# Fitting a minibinder to a ribosomal-protein-alanine N-acetyltransferase

How does a helical protein grip a surface where aromatic rings and prolines lie among both acids and bases? Nonpolar patches need covering, yet burying a charge without a partner is costly. That is the problem posed by our target, a ribosomal-protein-alanine N-acetyltransferase from the TACK group of archaea.

Target sequence: MNFRRARLEDLDEIMRIEELCFKPSERFSRETYESLLSRKGVAFIVAEIDGRIVGFVAAEARGLKGYVYTINVHPEYQGKGIGKALMKEMETRMRDVGVRIMELEVRVDNKKAVKMYESLGYSTVFFLPSYYGPGKNGYLMRKRISEG

The starting 93-residue minibinder: DEEIREKLRDLLEDLKEYFVEDVGISEEDFELIMRHLGDILYYILRGFYERGELDDPELVIEAVLRAARRVFRRSGNSEELAIIERVRDDYVV

Modelled complex:
């Protein structure tokens, strides 16, 4: 498995994974992904197996704070630790540019993702009532990342 | 419920003041943000009310800002996204 910076030519594969993982109302648009691919301060990383993109993560550095925009793993490759590995790779790059605090939002009912983030050292700092729609609550999770 | 409605009205005025006076966006852009949130705004505020947290305006404002960003990021309207992405994240608890 190989990690590399996403490129514009990856966009069709990225959008295909987005479509497999989310309903239309929950997807990031193509325009949003194009913006993330070109924006300075964004770590947009893909995971490859046999030349195919199997997952990706995008996060942005704003001074000492970093925000995770999205993390997706192709359904056929889920449950293999790829999401955790993508997060670690992204955090290394965020740390290298001076980020010390990482943040993300996650649905409360996505127990698997919550446990993965906890295993990476994230803690819930805020409950977000109905953040994803009526009765669909979210957590804001935060991690301090050190230089070493 | 009339108590909830009154608290929501007061909070909406506080949100407008924050966005217009402190962040410096136009009233027109503020109205656009609120329109796109739609029913989500009501449910967020009701959730805070039911938890006894509606009187913590910093937390509520932060949640509303994050919800607006989430909505605009998914829609892909770059002009609207630029408006909400200018808002600082300093108010995250």
């Amino acid at each position: 498995m190989n990690f590399r910076r996403a490129r514009l030519e990856d966009l069709d594969e990225i959008m295909r994974i987005e479509e497999l993982c989310f309903k239309p109302s929950e997807r990031f648009s193509r325009e949003t992904y194009e913006s993330l691919l070109s924006r300075k301060g964004v770590a947009f990383i893909v995971a490859e197996i046999d030349g195919r993109i199997v997952g990706f993560v995008a996060a942005e550095a704003r001074g000492l704070k970093g925000y995770v925009y999205t993390i997706n793993v192709h359904p056929e490759y889920q449950g293999k630790g790829i999401g955790k590995a993508l997060m670690k790779e992204m955090e290394t790059r965020m740390r290298d540019v001076g980020v010390r605090i990482m943040e993300l939002e996650v649905r409360v009912d996505n127990k698997k993702a919550v446990k993965m983030y906890e295993s990476l050292g994230y803690s819930t700092v805020f409950f977000l009532p109905s953040y994803y729609g009526p009765g669909k609550n979210g957590y804001l999770m935060r991690k301090r990342i050190s230089e070493g | 419920d009339e108590e909830i409605r009154e608290k929501l009205r007061d909070l909406l005025e506080d949100l407008k003041e924050y966005f217009v006076e402190d962040v410096g966006i136009s009233e027109e852009d503020f109205e656009l943000i609120m329109r796109h949130l739609g029913d989500i705004l009501y449910y967020i505020l009701r959730g805070f009310y039911e938890r006894g947290e509606l009187d913590d305006p910093e937390l509520v404002i932060e949640a509303v800002l994050r919800a607006a960003r989430r909505v605009f990021r998914r829609s892909g309207n770059s002009e609207e996204l630029a408006i909400i992405e200018r808002v600082r994240d300093d108010y995250v608890v």

All structures and binding effects here are computed, not measured. Each round mutates the baseline, the best binder so far.

## Glu85 to Leu

Does Glu85 to Leu increase predicted binding, decrease it, or leave it unchanged? It decreases it. In binder helix 5, Glu85 forms a salt bridge with the target's Arg62. Leucine cannot pair with that charge, which may explain why the variant finds no reliable placement.

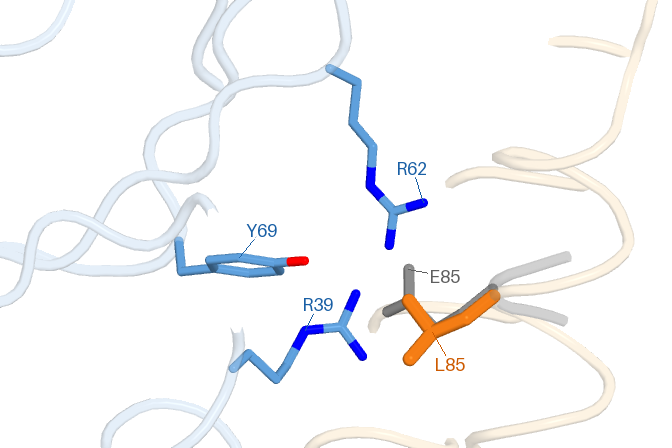
Glu85 to Leu near the target's Arg39, Arg62 and Tyr69, with the old side chain gray, the new one orange and target residues blue. These views use one predicted model apiece and draw its polar contacts as dashes; the text follows the consensus of the predictions, so the two can differ.

## Arg70 to Val

How would you characterise Arg70 to Val? Very unfavourable: predicted binding suffers badly. From helix 4, Arg70 lies against the target's Tyr131 and Tyr132 and hydrogen-bonds to the Tyr131 backbone. The variant's docking is uncertain, but valine lacks both the reach and the donor groups for that job.

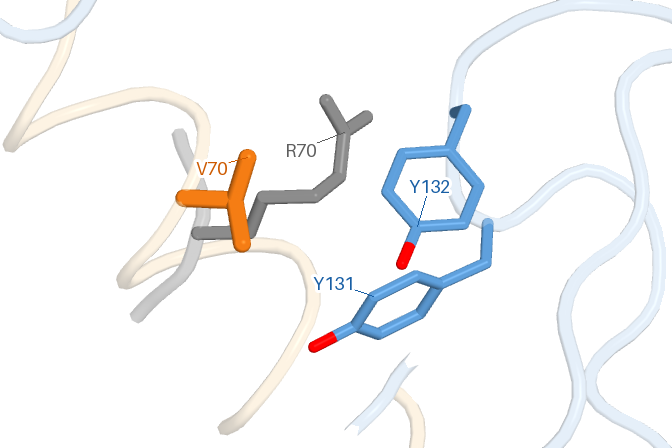
Arg70 to Val beside the target's Tyr131 and Tyr132.

## Arg66 to Leu

True or false: Arg66 to Leu weakens predicted binding? True. Arg66, also in helix 4, forms salt bridges with the target's Glu103 and Glu105 and rests against its Tyr131 and Leu140. With leucine, no dependable complex emerges, plausibly because those acids lose their partner.

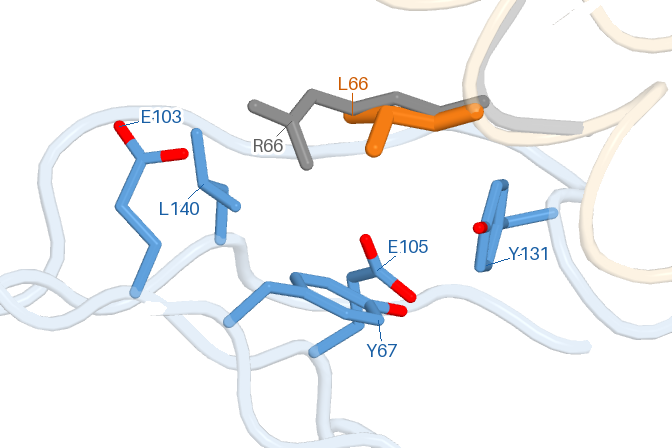
Arg66 to Leu among the target's Glu103, Glu105, Tyr131 and Leu140.

## Ala67 to Glu

Does Ala67 to Glu make a weaker binder in the prediction? Yes, much weaker. This helix 4 alanine sits against the target's Tyr131. The variant has no trustworthy pose, so we can only infer that a larger, charged group fits poorly there.

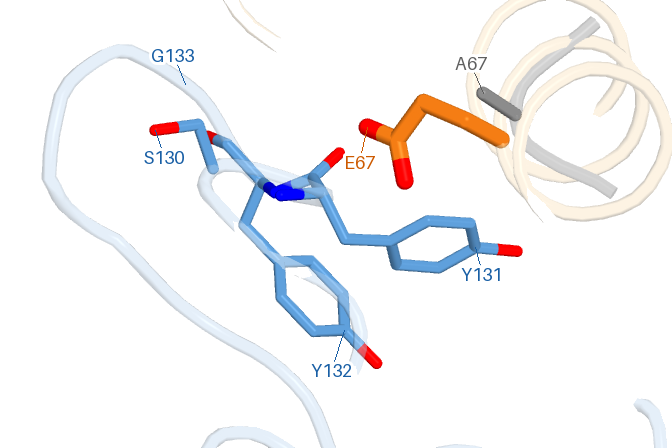
Ala67 to Glu, overlaid on the earlier design's pose, near the target's Ser130, Tyr131 and Tyr132.

## Arg73 to Met

Is Arg73 to Met predicted to be better, worse or the same? Better, and it becomes the baseline. In helix 4, Arg73 contacts the target's Phe28, Tyr67 and Tyr69, but brings positive charge near the target's Arg62. Methionine keeps Phe28 and Tyr69, settles against Thr32 and adds a backbone hydrogen bond to Ser29.

The hydrogen bond to the target's Tyr67 passes to binder Arg69, which also pairs with the target's Glu105. Less repulsion and a better nonpolar fit probably both help.

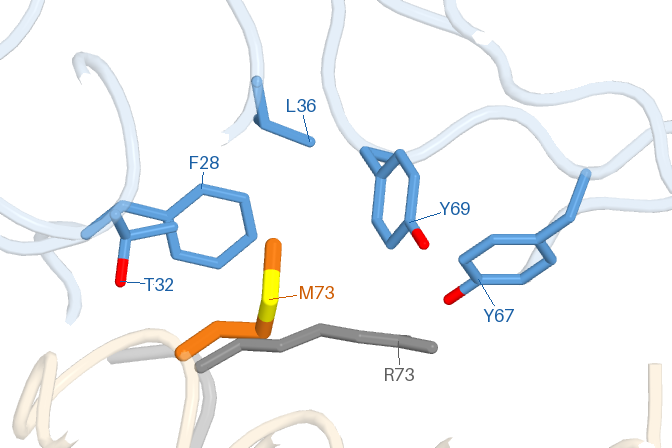
Arg73 to Met among the target's Phe28, Thr32, Tyr67 and Tyr69.

## Arg74 to Val

Does predicted binding rise, fall or hold with Arg74 to Val? It rises, so we carry valine forward. This helix 4 arginine hydrogen-bonds to the backbone of the target's Ser25 and leans on Glu26 and Arg27. Valine gives up the bond but keeps both neighbours. Removing a positive charge beside Arg27 may help, though contacts also shift elsewhere.

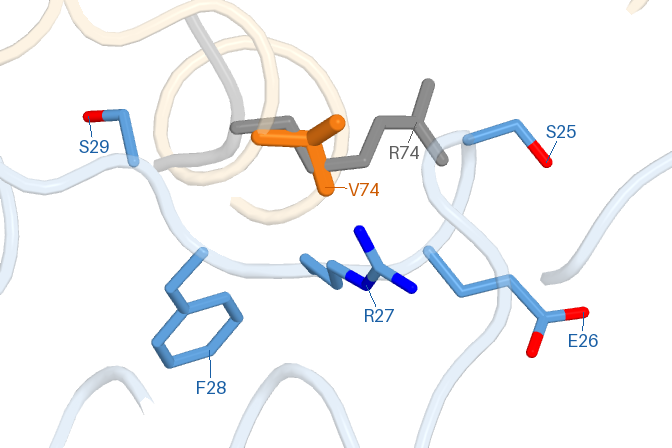
Arg74 to Val beside target residues Ser25 through Ser29.

## Arg66 to Trp

What is the predicted effect of Arg66 to Trp? Strongly unfavourable. Like leucine, tryptophan cannot replace the salt bridges to the target's Glu103 and Glu105, and the binder again has no convincing placement. Both results suggest that this position needs its charge; the bulky ring may add crowding.

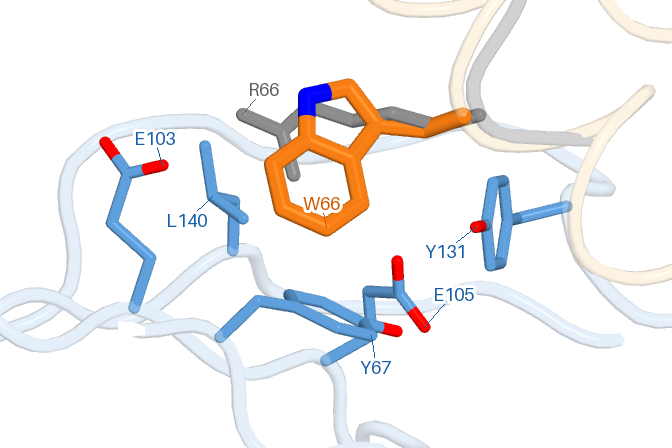
Arg66 to Trp among the target's Glu103, Glu105, Tyr131 and Leu140.

## Val23 to Gln and Ile44 to Val

True or false: Val23 to Gln with Ile44 to Val weakens predicted binding? False, it strengthens it, and both join the baseline. Position 23, in helix 1, makes no lasting target contact either way. In helix 3, Ile44 rests on the target's Ser130, whereas valine only grazes Pro129 and Ser130. The contacts do not explain the gain, and neither mutation can be credited alone.

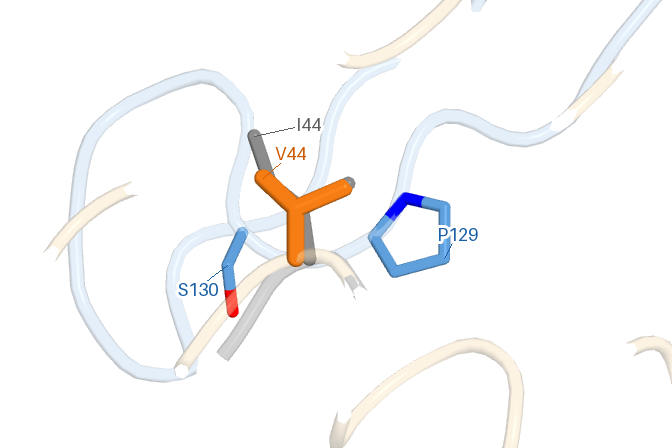
Ile44 to Val near the target's Pro129 and Ser130.

## Ser75 to Thr

Is Ser75 to Thr expected to weaken binding? No, it is essentially unchanged, and serine stays. Either helix 4 residue merely brushes the target's Ser29, so the added methyl group seems to have little to engage.

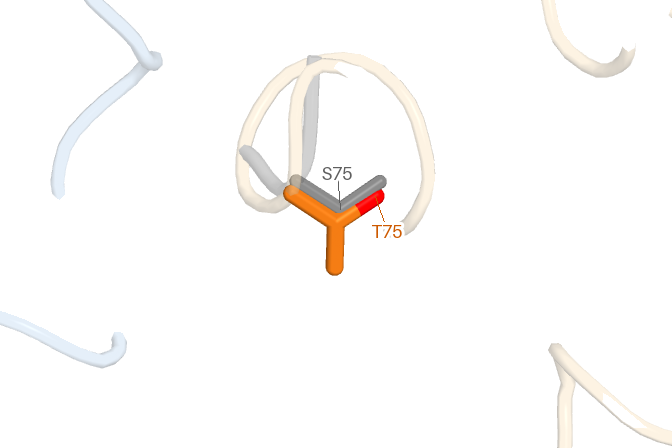
Ser75 to Thr, with no target residue close enough to draw.

## Tyr43 to Asn

Would Tyr43 to Asn be better, worse or the same in the model? Worse. Both side chains reach from helix 3 to the target's Pro134. Aromatic rings stack well against proline, and a small polar amide probably covers it less effectively.

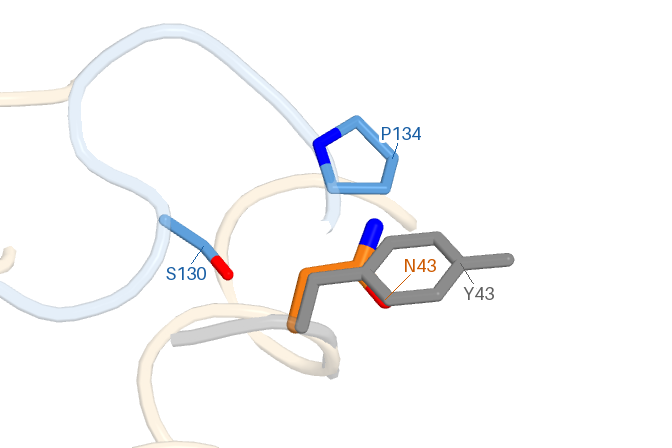
Tyr43 to Asn near the target's Ser130 and Pro134.

## Met73 to Thr

Does Met73 to Thr raise, lower or preserve predicted binding? It lowers it sharply. Threonine still meets the target's Phe28 and Tyr69, but loses the packing against Thr32 and the backbone bond to Ser29. Binder Val74 also slips from the target's Glu26 and Arg27. A short, polar side chain apparently underfills this site.

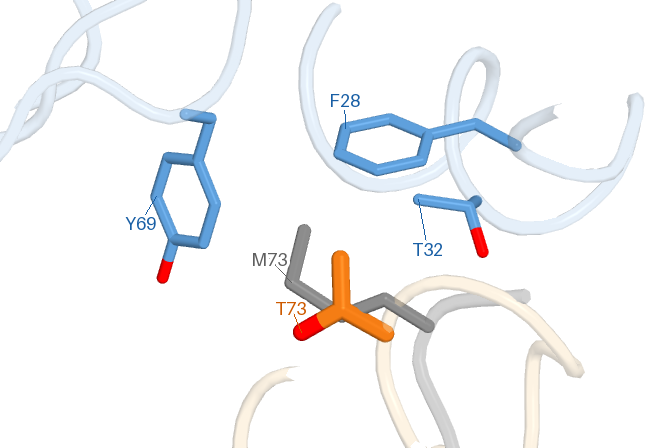
Met73 to Thr among the target's Phe28, Thr32 and Tyr69.

## Ile25 to Val

How should we describe Ile25 to Val? Neutral: predicted binding holds, and isoleucine stays. Neither residue in this binder loop makes steady contact with the target, so trimming a carbon plausibly matters little.

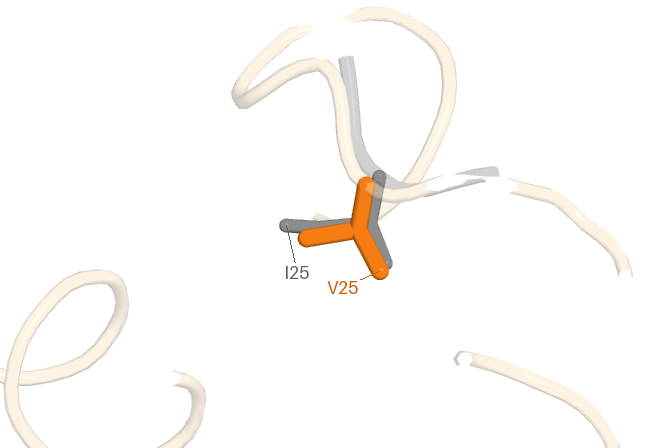
Ile25 to Val, with no target residue near enough to show.

## Arg69 to Ser

True or false: Arg69 to Ser weakens predicted binding? False; it barely shifts, and the baseline stands. Serine gives up this helix 4 arginine's hydrogen bond to the target's Tyr67 and salt bridge with Glu105. An attractive contact can be dispensable, perhaps here because binder Arg66 already pairs with Glu105.

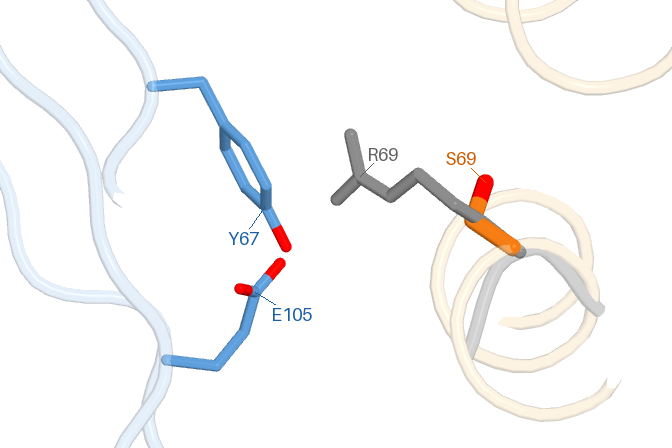
Arg69 to Ser beside the target's Tyr67 and Glu105.

## Met73 to Leu

Does Met73 to Leu give a weaker predicted binder? No, an equivalent one, so methionine remains. Leucine reproduces the packing against the target's Phe28, Thr32 and Tyr69, and the backbone bonds to Ser29 and Thr32. Taken with arginine and threonine, this suggests a preference for sizeable, uncharged, nonpolar residues.

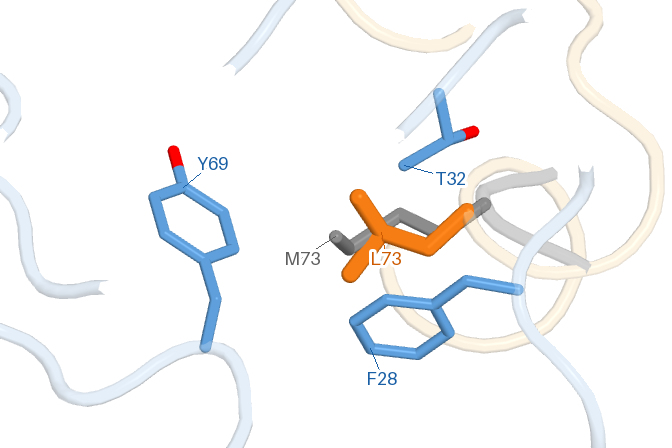
Met73 to Leu among the target's Phe28, Thr32 and Tyr69.

## Phe48 to Val

Is Phe48 to Val better, worse or the same for predicted binding? Far worse. Valine in helix 3 still touches the target's Pro129, as phenylalanine does, but offers much less surface. Losing the broad ring may cost both coverage of the proline and support within the binder.

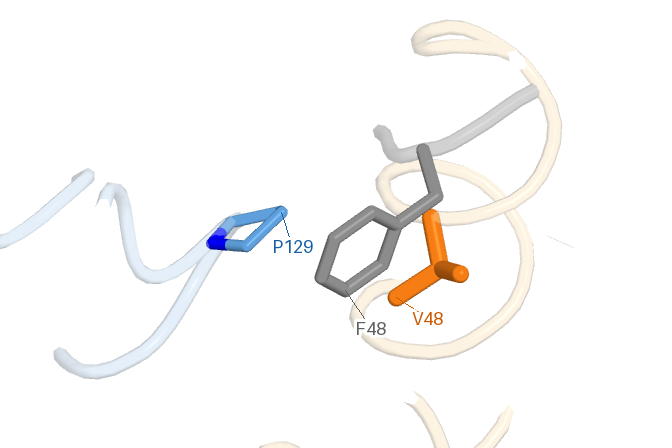
Phe48 to Val against the target's Pro129.

## Asp89 to Glu

Does Asp89 to Glu increase modelled binding, decrease it, or neither? Neither, and aspartate stays. Both acids reach from helix 5 to form a salt bridge with the target's Arg62. Glutamate also lies against that arginine, but the extra length seems unimportant.

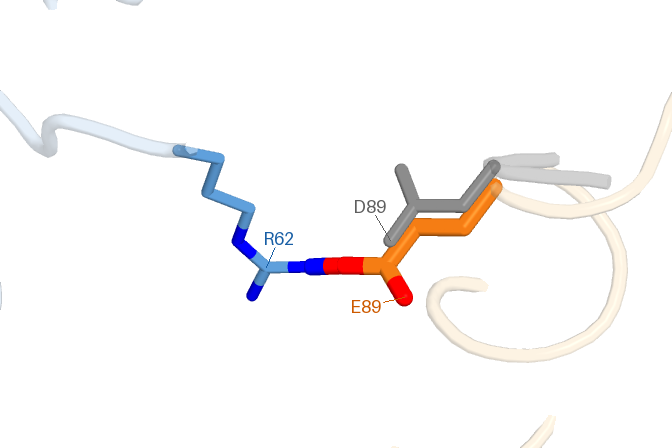
Asp89 to Glu beside the target's Arg62.

## What this target wants

The best design combines Val23 to Gln, Ile44 to Val, Arg73 to Met and Arg74 to Val. Its interface is confidently modelled, and its predicted binding is far better than at the start.

Final sequence: DEEIREKLRDLLEDLKEYFVEDQGISEEDFELIMRHLGDILYYVLRGFYERGELDDPELVIEAVLRAARRVFMVSGNSEELAIIERVRDDYVV

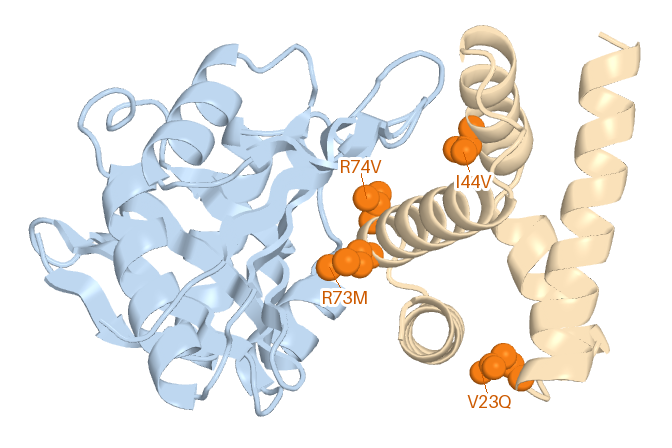
The final complex, with the target pale blue, the binder pale orange and side chains that differ from the start as orange spheres.

The predictions favour a binder anchored through helix 4, with Arg66 facing the target's Glu103 and Glu105, and Arg70 along its Tyr131 and Tyr132. They favour methionine or leucine at binder position 73, against the target's Phe28, Thr32 and Tyr69, and valine over arginine at 74. On the flanks, they favour aromatic rings at binder positions 43 and 48 for the target's Pro134 and Pro129, and acids at 85 and 89 for its Arg62. Binder positions 25, 69 and 75 tolerate the substitutions tried.

They disfavour nonpolar replacements for the binder's Arg66, Arg70 or Glu85, glutamate in place of Ala67, arginine or threonine at 73, and shrinking either proline-facing ring.